The binder covers a patch of an ArsR family transcriptional regulator where a helix tryptophan lies near several acidic side chains, an arginine-bearing strand and a charged loop. The binder is a nanobody of 120 residues. Every verdict on binding comes from a prediction, and the structures too are computed rather than measured.

Target: MHEDVEEKIVCLLEEILKWIRFQGWRNVKDVLIDVLTDDLSKLIYHYSDGRSSREIAQKVSVSHVTVLRYWRKWAKVGIVEPIRVGGGTRYRKMFELEDFGIEVPEMEKEAEA

Starting nanobody: QVQLQESGGGLVQAGGSLRLSCAASGSTSNIYYMGWYRQAPGKQRELVAAINSGGSIFYANSVKGRFTISRDNAANTVYLQMNSLKPEDTAVYYCNVRTYNDDGRTVHYWGQGTQVTVSS

The two are predicted to dock like this:
């Protein structure tokens, strides 16, 4: 009857929604792993929490142009988002690495000697 | 700023159920993530379940099919329904809430933790 069909449709939609939500989280982890291939990229990504490129560059001991290059790459892949701060544009991570089982490397204190 | 109130923990026998709640108050308009973590004695804290503002949900493999996370957006409250509890689920459960501050920076808030003890 119509009620049986409606129940089946609701059940199928619920199953599809479960798979969409599961696929979304899994797809994010796969992208993060594929793109953040070394300790430097993981550190820059971790510190891209609303900080300026120059703040990140100073903290990680790289050029701010290096940070901008990573941001541009990550924006194309969809793991950072633009934000407006003080009339400028920064990029902010959309995901926390620890939520996906990706360890954030420890920073070595080299630059202050 | 955001204040968190956790509730719903306690002692339960294996196979039982508990429902945890974490209510967020204060500057809650910029919450983009609510999640549950747990830490058993002598172990590292682990992510159990999370939900973001877009409705994407995560579960740790050890709890899939037994735990359900949900959110009441009007009350800024996240729930963790824990069914078929096992002694291995014994831990302190922590609510984690993430916001963006006025400068667009991510800020984490943690609850005080609620004890869940599952007896055999």
């Amino acid at each position: 009857m119509h009620e049986d069909v409606e129940e089946k449709i609701v059940c199928l939609l619920e199953e599809i929604l479960k798979w969409i939500r599961f696929q979304g989280w899994r797809n994010v982890k796969d992208v993060l792993i594929d793109v953040l291939t070394d300790d430097l990229s993981k550190l820059i990504y971790h510190y891209s929490d609303g900080r300026s490129s120059r703040e990140i560059a100073q903290k990680v001991s790289v050029s701010h142009v290096t940070v901008l290059r990573y941001w541009r790459k990550w924006a194309k892949v969809g793991i950072v988002e633009p934000i407006r701060v003080g009339g400028g544009t920064r990029y902010r991570k959309m995901f926390e690495l620890e939520d996906f089982g990706i360890e954030v490397p420890e920073m070595e204190k080299e630059a202050e000697a | 700023q955001v204040q968190l109130q956790e509730s719903g923990g306690g002692l339960v026998q294996a196979g039982g159920s508990l429902r945890l709640s974490c209510a967020a108050s204060g500057s809650t308009s910029n919450i983009y993530y609510m999640g549950w973590y747990r830490q058993a004695p002598g172990k590292q804290r682990e992510l159990v379940a999370a939900i973001n503002s877009g409705g994407s949900i995560f579960y740790a493999n050890s709890v899939k099919g037994r735990f359900t996370i949900s959110r009441d957006n009007a009350a800024n409250t996240v729930y963790l329904q824990m069914n078929s509890l096992k002694p291995e689920d014994t831990a302190v459960y922590y609510c984690n809430v993430r916001t963006y501050n006025d400068d667009g920076r991510t800020v984490h808030y943690w609850g005080q933790g609620t004890q869940v003890t599952v007896s055999s």

Numbering runs sequentially along each chain, with no antibody scheme, and every change is in the binder. At the start, the binder's Y33, Y37 and R98 meet target D99, while its L47 and F58 rest on target W25. CDR3 reaches target D49, R51, E81, R92 and E96. Each mutant is built on the incumbent, the best design so far.

## Glutamine at 106

Would T106Q be considered an affinity-maturing change? Yes, predicted affinity rises greatly. In CDR3, threonine makes a backbone hydrogen bond with target D49 and leans on R92. Glutamine keeps both as the binder shifts, lies against D49, and hydrogen-bonds to the backbone and side chain of target K93. Its longer reach and amide tip probably explain the gain. This mutant becomes the incumbent.

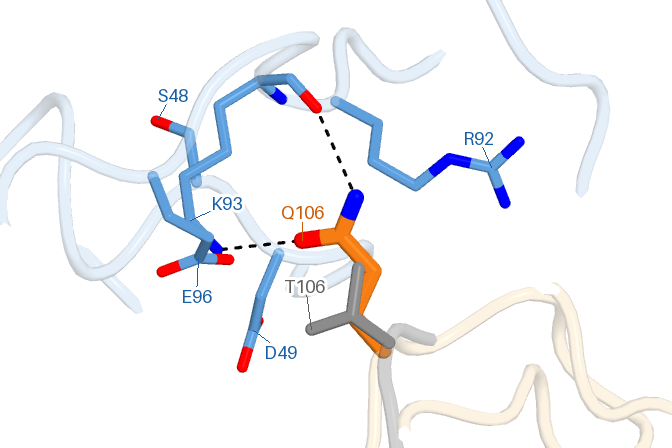
T106Q is shown near target D49, R92 and K93, with the old side chain gray, the new one orange and target residues blue. These views use one predicted model apiece and draw its polar contacts as dashes; the text goes by what most predictions agree on, which may be fewer bonds.

## Valine at 58

Would F58V be preferred over the incumbent for engaging the target? No, the two are predicted to bind about equally. The CDR2 phenylalanine rests on target W25, whereas valine finds no lasting partner. That ring contact seems dispensable, but the incumbent stays.

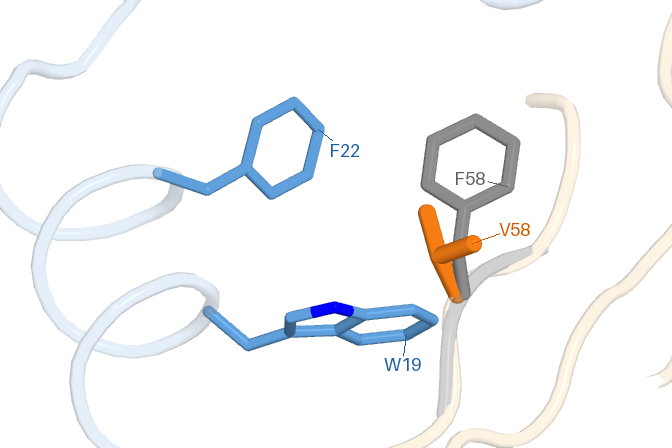
F58V is shown with target W19 and F22, the old binder laid onto the new pose.

## Phenylalanine at 33

Does Y33F give better affinity than the incumbent has? No, predicted affinity is far poorer, and the mutant cannot be placed reliably on the target. Only a CDR1 hydroxyl is removed. Since Y33 now just grazes target D99, the contacts do not explain so large a loss.

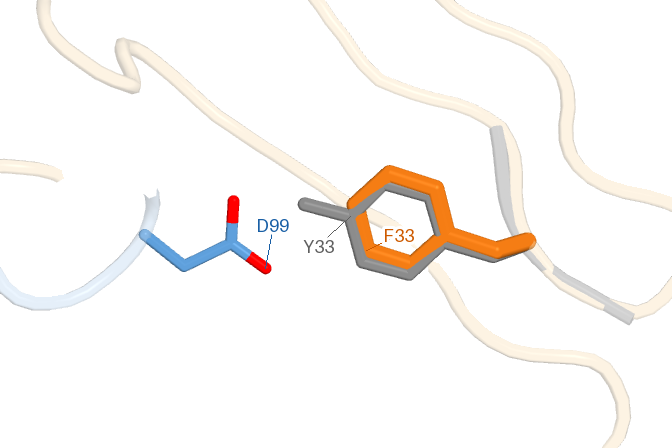
Y33F is overlaid on the earlier pose beside target D99.

## Positions 100 and 106

Suppose Y100D/Q106T were present: would this be a poorer binder? Yes, far poorer by prediction, with no dependable binding mode. The CDR3 tyrosine that lies against target R92 is gone, along with the glutamine that reaches K93. Either loss could contribute.

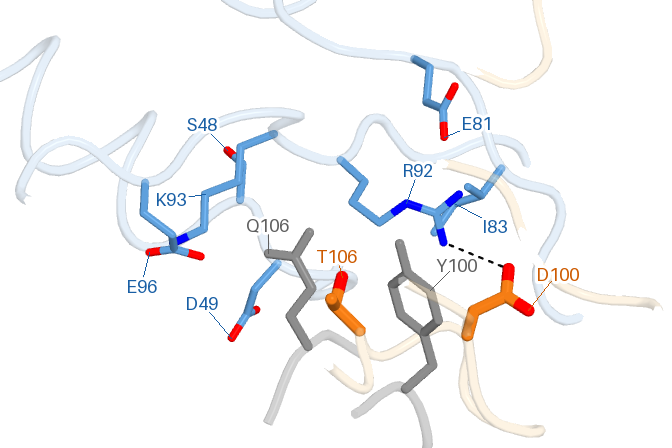
Y100D/Q106T is shown with target D49, E81, R92 and K93.

## Positions 98 and 106

How does R98K/Q106I look for binding? Poor: predicted binding deteriorates sharply, and the placement is uncertain. In CDR3, R98 lies against target E96 and forms a salt bridge with D99. Lysine keeps the charge but lacks the broad guanidinium group, while isoleucine has no amide to offer target K93. Their effects cannot be separated.

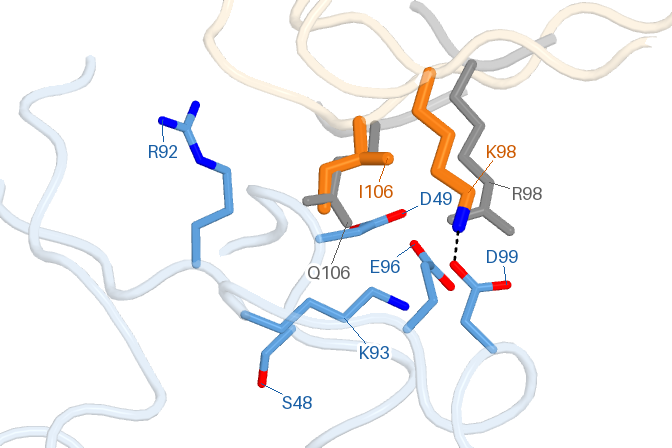
R98K/Q106I is shown with target K93, E96 and D99.

## Positions 33 and 104

Would Y33R/G104N count as maturing affinity? No, it erodes predicted affinity. R33 gains a salt bridge with target D99 and contact with E96. N104, in CDR3, keeps glycine's backbone hydrogen bond to target R92 and adds contact with I83.

But the binder moves. Its Y37 trades a hydrogen bond to target D99 for one to E98, and its Q44 reaches target E106. Meanwhile its R45 loses a salt bridge with target E98, and its R98 stops leaning on target E96. The new contacts apparently fail to pay for the old.

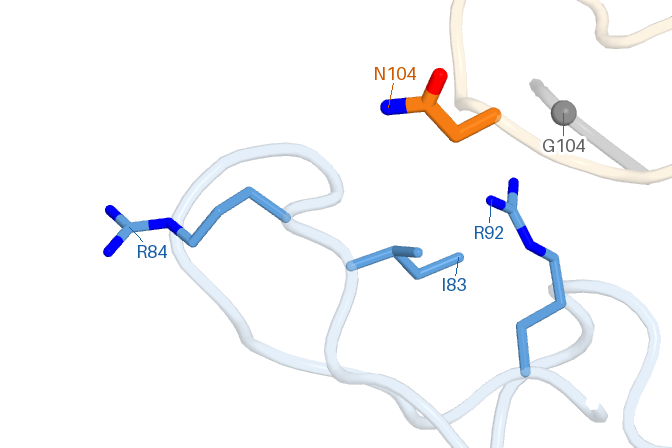
G104N is shown with target I83, R84 and R92.

## Glutamates at 98 and 103

Would R98E/D103E be preferred over the incumbent? No, the incumbent is predicted to bind far better, and the mutant's position is unresolved. Glutamate at 98 would face acidic target E96 and D99, plausibly turning attraction into repulsion. D103 only brushes target I83 and V85, though its replacement is not tested alone.

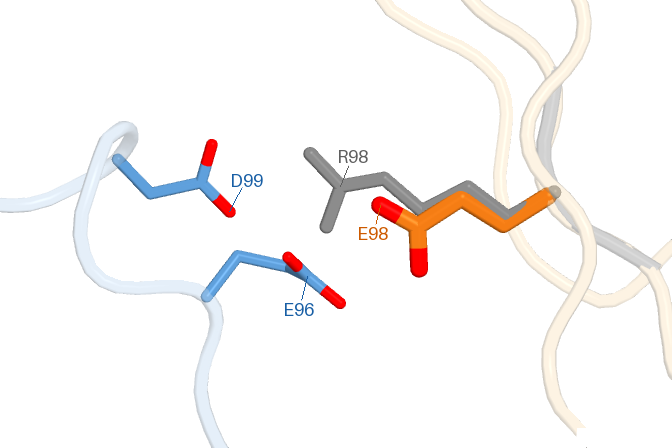
R98E is overlaid on the earlier pose beside target E96 and D99.

## Tryptophan at 106

Does Q106W improve affinity? No, predicted affinity falls steeply, and no convincing complex emerges. Glutamine fits among target D49, R92 and K93. A rigid indole is probably too bulky there and cannot reproduce the amide's hydrogen bonds.

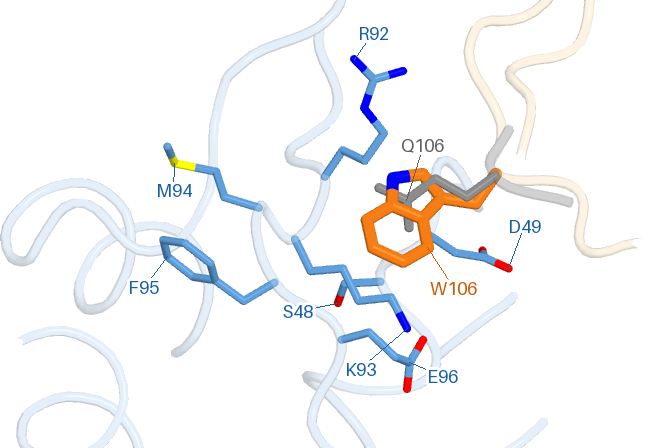
Q106W is shown with target D49, R92, K93 and E96.

## Positions 98 and 100

With R98F/Y100R present, would binding suffer? Yes, severely in the prediction, which gives no trustworthy placement. Phenylalanine cannot form the salt bridge with target D99, and arginine at 100 would bring positive charge toward target R92. CDR3 still has a ring and a cation, but their location seems to matter.

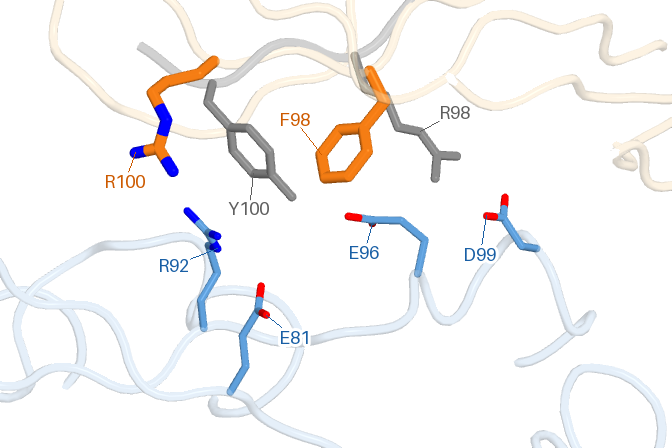
R98F/Y100R is overlaid on the earlier pose with target E81, R92, E96 and D99.

## Positions 33 and 100

How does Y33K/Y100D look? Poor, with a large predicted loss and an unsettled binding mode. Lysine might seem suited to target D99, and aspartate to target R92. Yet both replace aromatic rings, and matching charges apparently cannot make up for that.

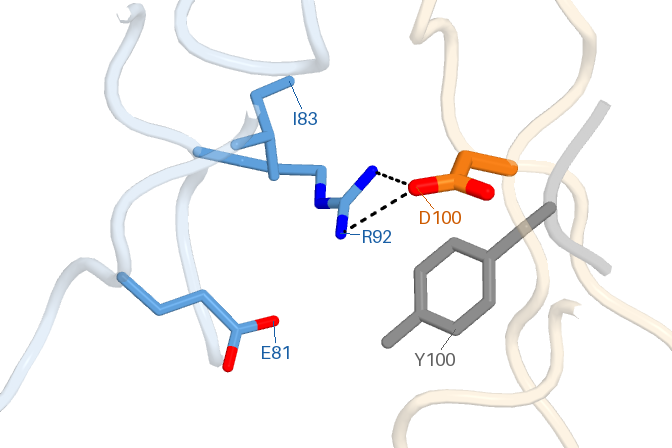
Y100D is shown with target E81, I83 and R92.

## Serines at 33 and 105

Is Y33S/R105S an affinity-maturing pair? No, predicted affinity drops heavily, leaving the placement in doubt. R105, in CDR3, lies against target D49 and R51 and forms a salt bridge with E55. Serine would remove the like-charge encounter with R51, but also those favorable contacts. The missing ring at 33 may contribute too.

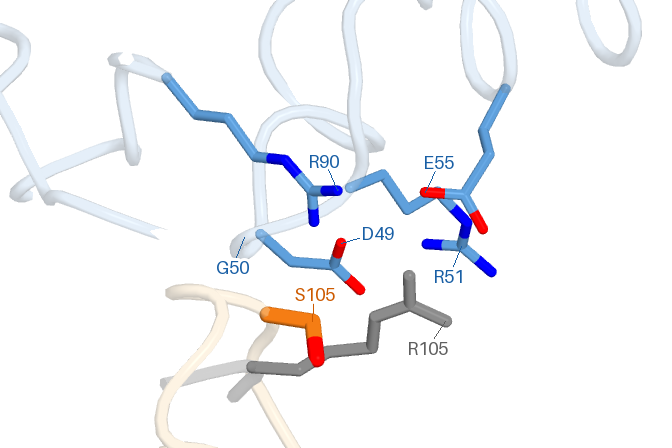
R105S is overlaid on the earlier pose with target D49, R51 and E55.

## Proline at 104

Would G104P be the preferred binder? No, the incumbent is strongly favored in the prediction, and the mutant has no reliable fit. Glycine's backbone hydrogen-bonds to target R92. Proline restricts backbone angles and lacks an amide hydrogen, so it may disrupt the loop shape behind that bond.

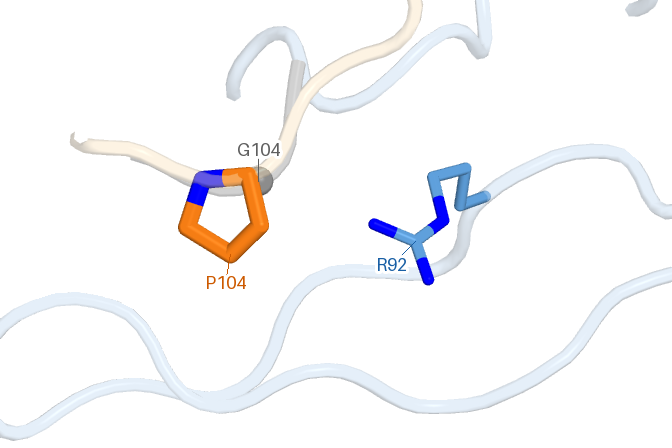
G104P is overlaid on the earlier pose beside target R92.

## Asparagine at 108

Does H108N bring better affinity? No, predicted affinity is much poorer. This CDR3 histidine lies against target E96 and hydrogen-bonds to it. Asparagine holds no consistent contact, and the binder sits differently. The shorter side chain probably cannot replace the ring's reach and surface.

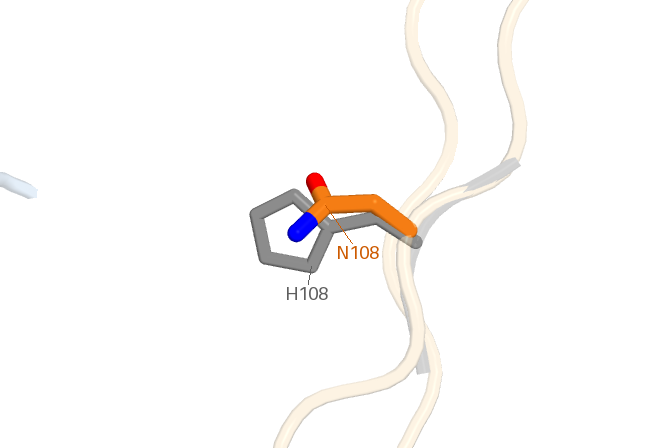
H108N is shown with the old binder laid onto the new pose and no target residue near enough to draw.

## Positions 33 and 58

Suppose Y33F/F58V were present: would this be a poorer binder? No, it is predicted to be a better one. F33 goes from tyrosine's glancing contact with target D99 to resting on W19, and position 58 moves from target W25 to W19 and F22. Framework Y37 gains contact with target E98 and a hydrogen bond to the D99 backbone.

Neither change helps alone, so the benefit belongs to the combination, perhaps because it lets these nonpolar side chains settle against the target's aromatic ones. Both carry forward in the new incumbent.

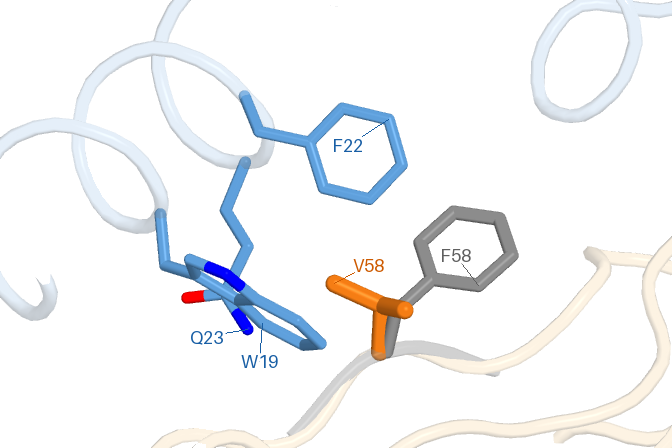
F58V is shown with target W19, F22 and Q23, the old binder laid onto the new pose.

## Positions 56 and 98

How does S56R/R98L look for binding? Poor: predicted binding falls a long way, with no secure placement. S56, in CDR2, touches target W19, where arginine might be crowded. Leucine at 98 also forfeits the salt bridge with target D99. Either could be responsible.

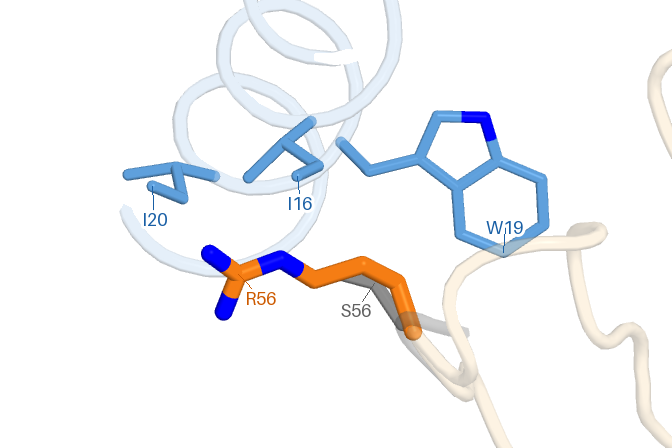
S56R is overlaid on the earlier pose with target I16, W19 and I20.

## Positions 54 and 102

Would G54D/D102S be considered affinity-maturing? Yes, predicted affinity improves. G54, in CDR2, only skims target I16, and the aspartate keeps no regular contact. Position 102, in CDR3, has none before or after. The contacts do not explain the gain, but the pair joins the incumbent.

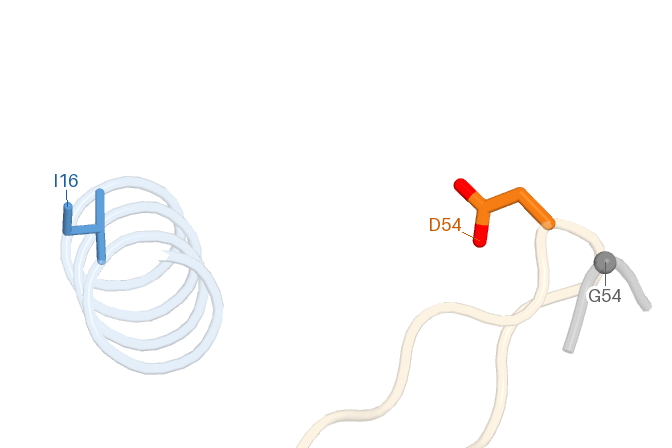
G54D is shown with target I16.

## Positions 58 and 106

Would V58F/Q106T be preferred over the incumbent? No, the incumbent is predicted to bind better. V58 now rests on target W25, and phenylalanine does likewise. Threonine keeps the backbone bond with target D49 but loses the hydrogen bonds to K93 and the contact with R92. That fits the earlier advantage of glutamine, although position 58 may share the cost.

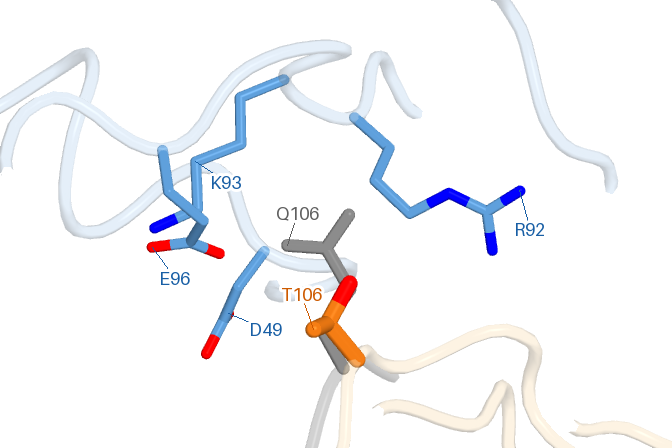
Q106T is shown with target D49, R92, K93 and E96.

## Isoleucine at 33, glycine at 100

Does F33I/Y100G give better affinity? No, predicted affinity is far poorer, and the complex is ill-defined. Glycine leaves no side chain to lie against target R92, while isoleucine replaces a ring that now scarcely reaches target D99. Again, two aromatics go together.

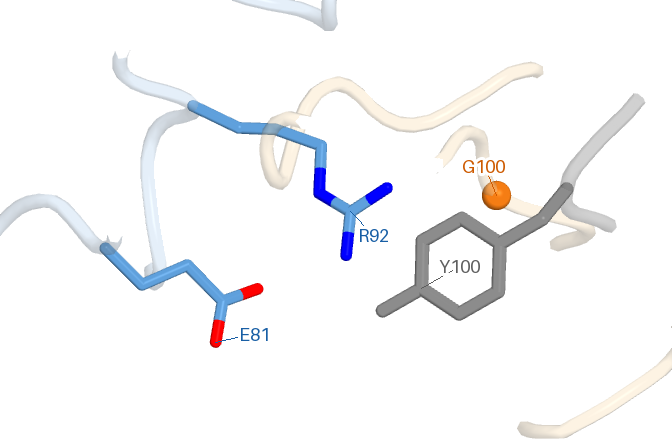
Y100G is overlaid on the earlier pose with target E81 and R92.

## Valine at 33

Suppose F33V were present: would this be a poorer binder? Yes, much poorer by prediction, with no clear place on the target. Phenylalanine's faint contact with target D99 cannot account for this. The ring may instead support the binder's neighboring loops.

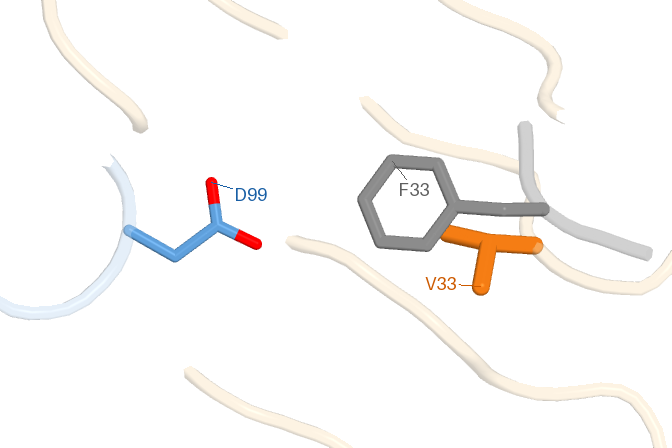
F33V is shown with target D99.

## What the target wants

The best design carries Y33F/G54D/F58V/D102S/T106Q. It is predicted to bind far better than the start, with a confidently modelled interface.

Its sequence: QVQLQESGGGLVQAGGSLRLSCAASGSTSNIYFMGWYRQAPGKQRELVAAINSDGSIVYANSVKGRFTISRDNAANTVYLQMNSLKPEDTAVYYCNVRTYNSDGRQVHYWGQGTQVTVSS

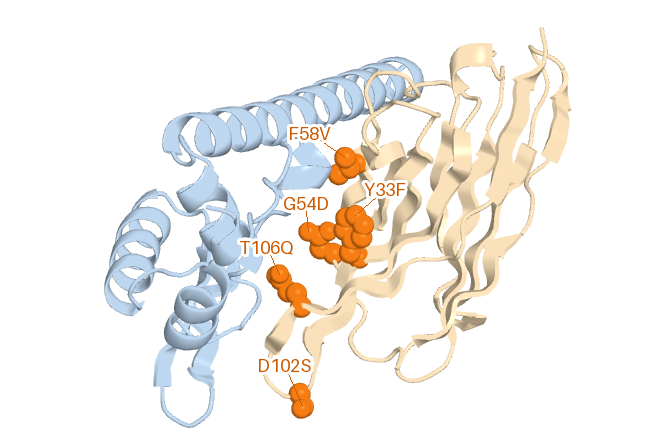
The whole final complex shows the target in pale blue, the binder in pale orange and the changed side chains as orange spheres.

The predictions favor a CDR3 with glutamine at 106 for target D49, R92 and K93, histidine at 108 for target E96, and glycine at 104 for a backbone bond to target R92. They also favor keeping R98 against target E96 and D99, Y100 against target R92, and R105 by target D49, though these three are only ever changed in pairs with other changes.

Outside CDR3, the binder's Y37 and R45 engage the target's acidic E98 and D99 stretch, while its L47 and V58 cover target W25. Position 33 does best with an aromatic ring, and phenylalanine helps there only alongside V58. D54 and S102 are favored together, for no evident reason.

The predictions argue against great bulk at 106, proline at 104, asparagine at 108 and a small side chain at 33, and against giving up an aromatic ring simply to match a nearby charge.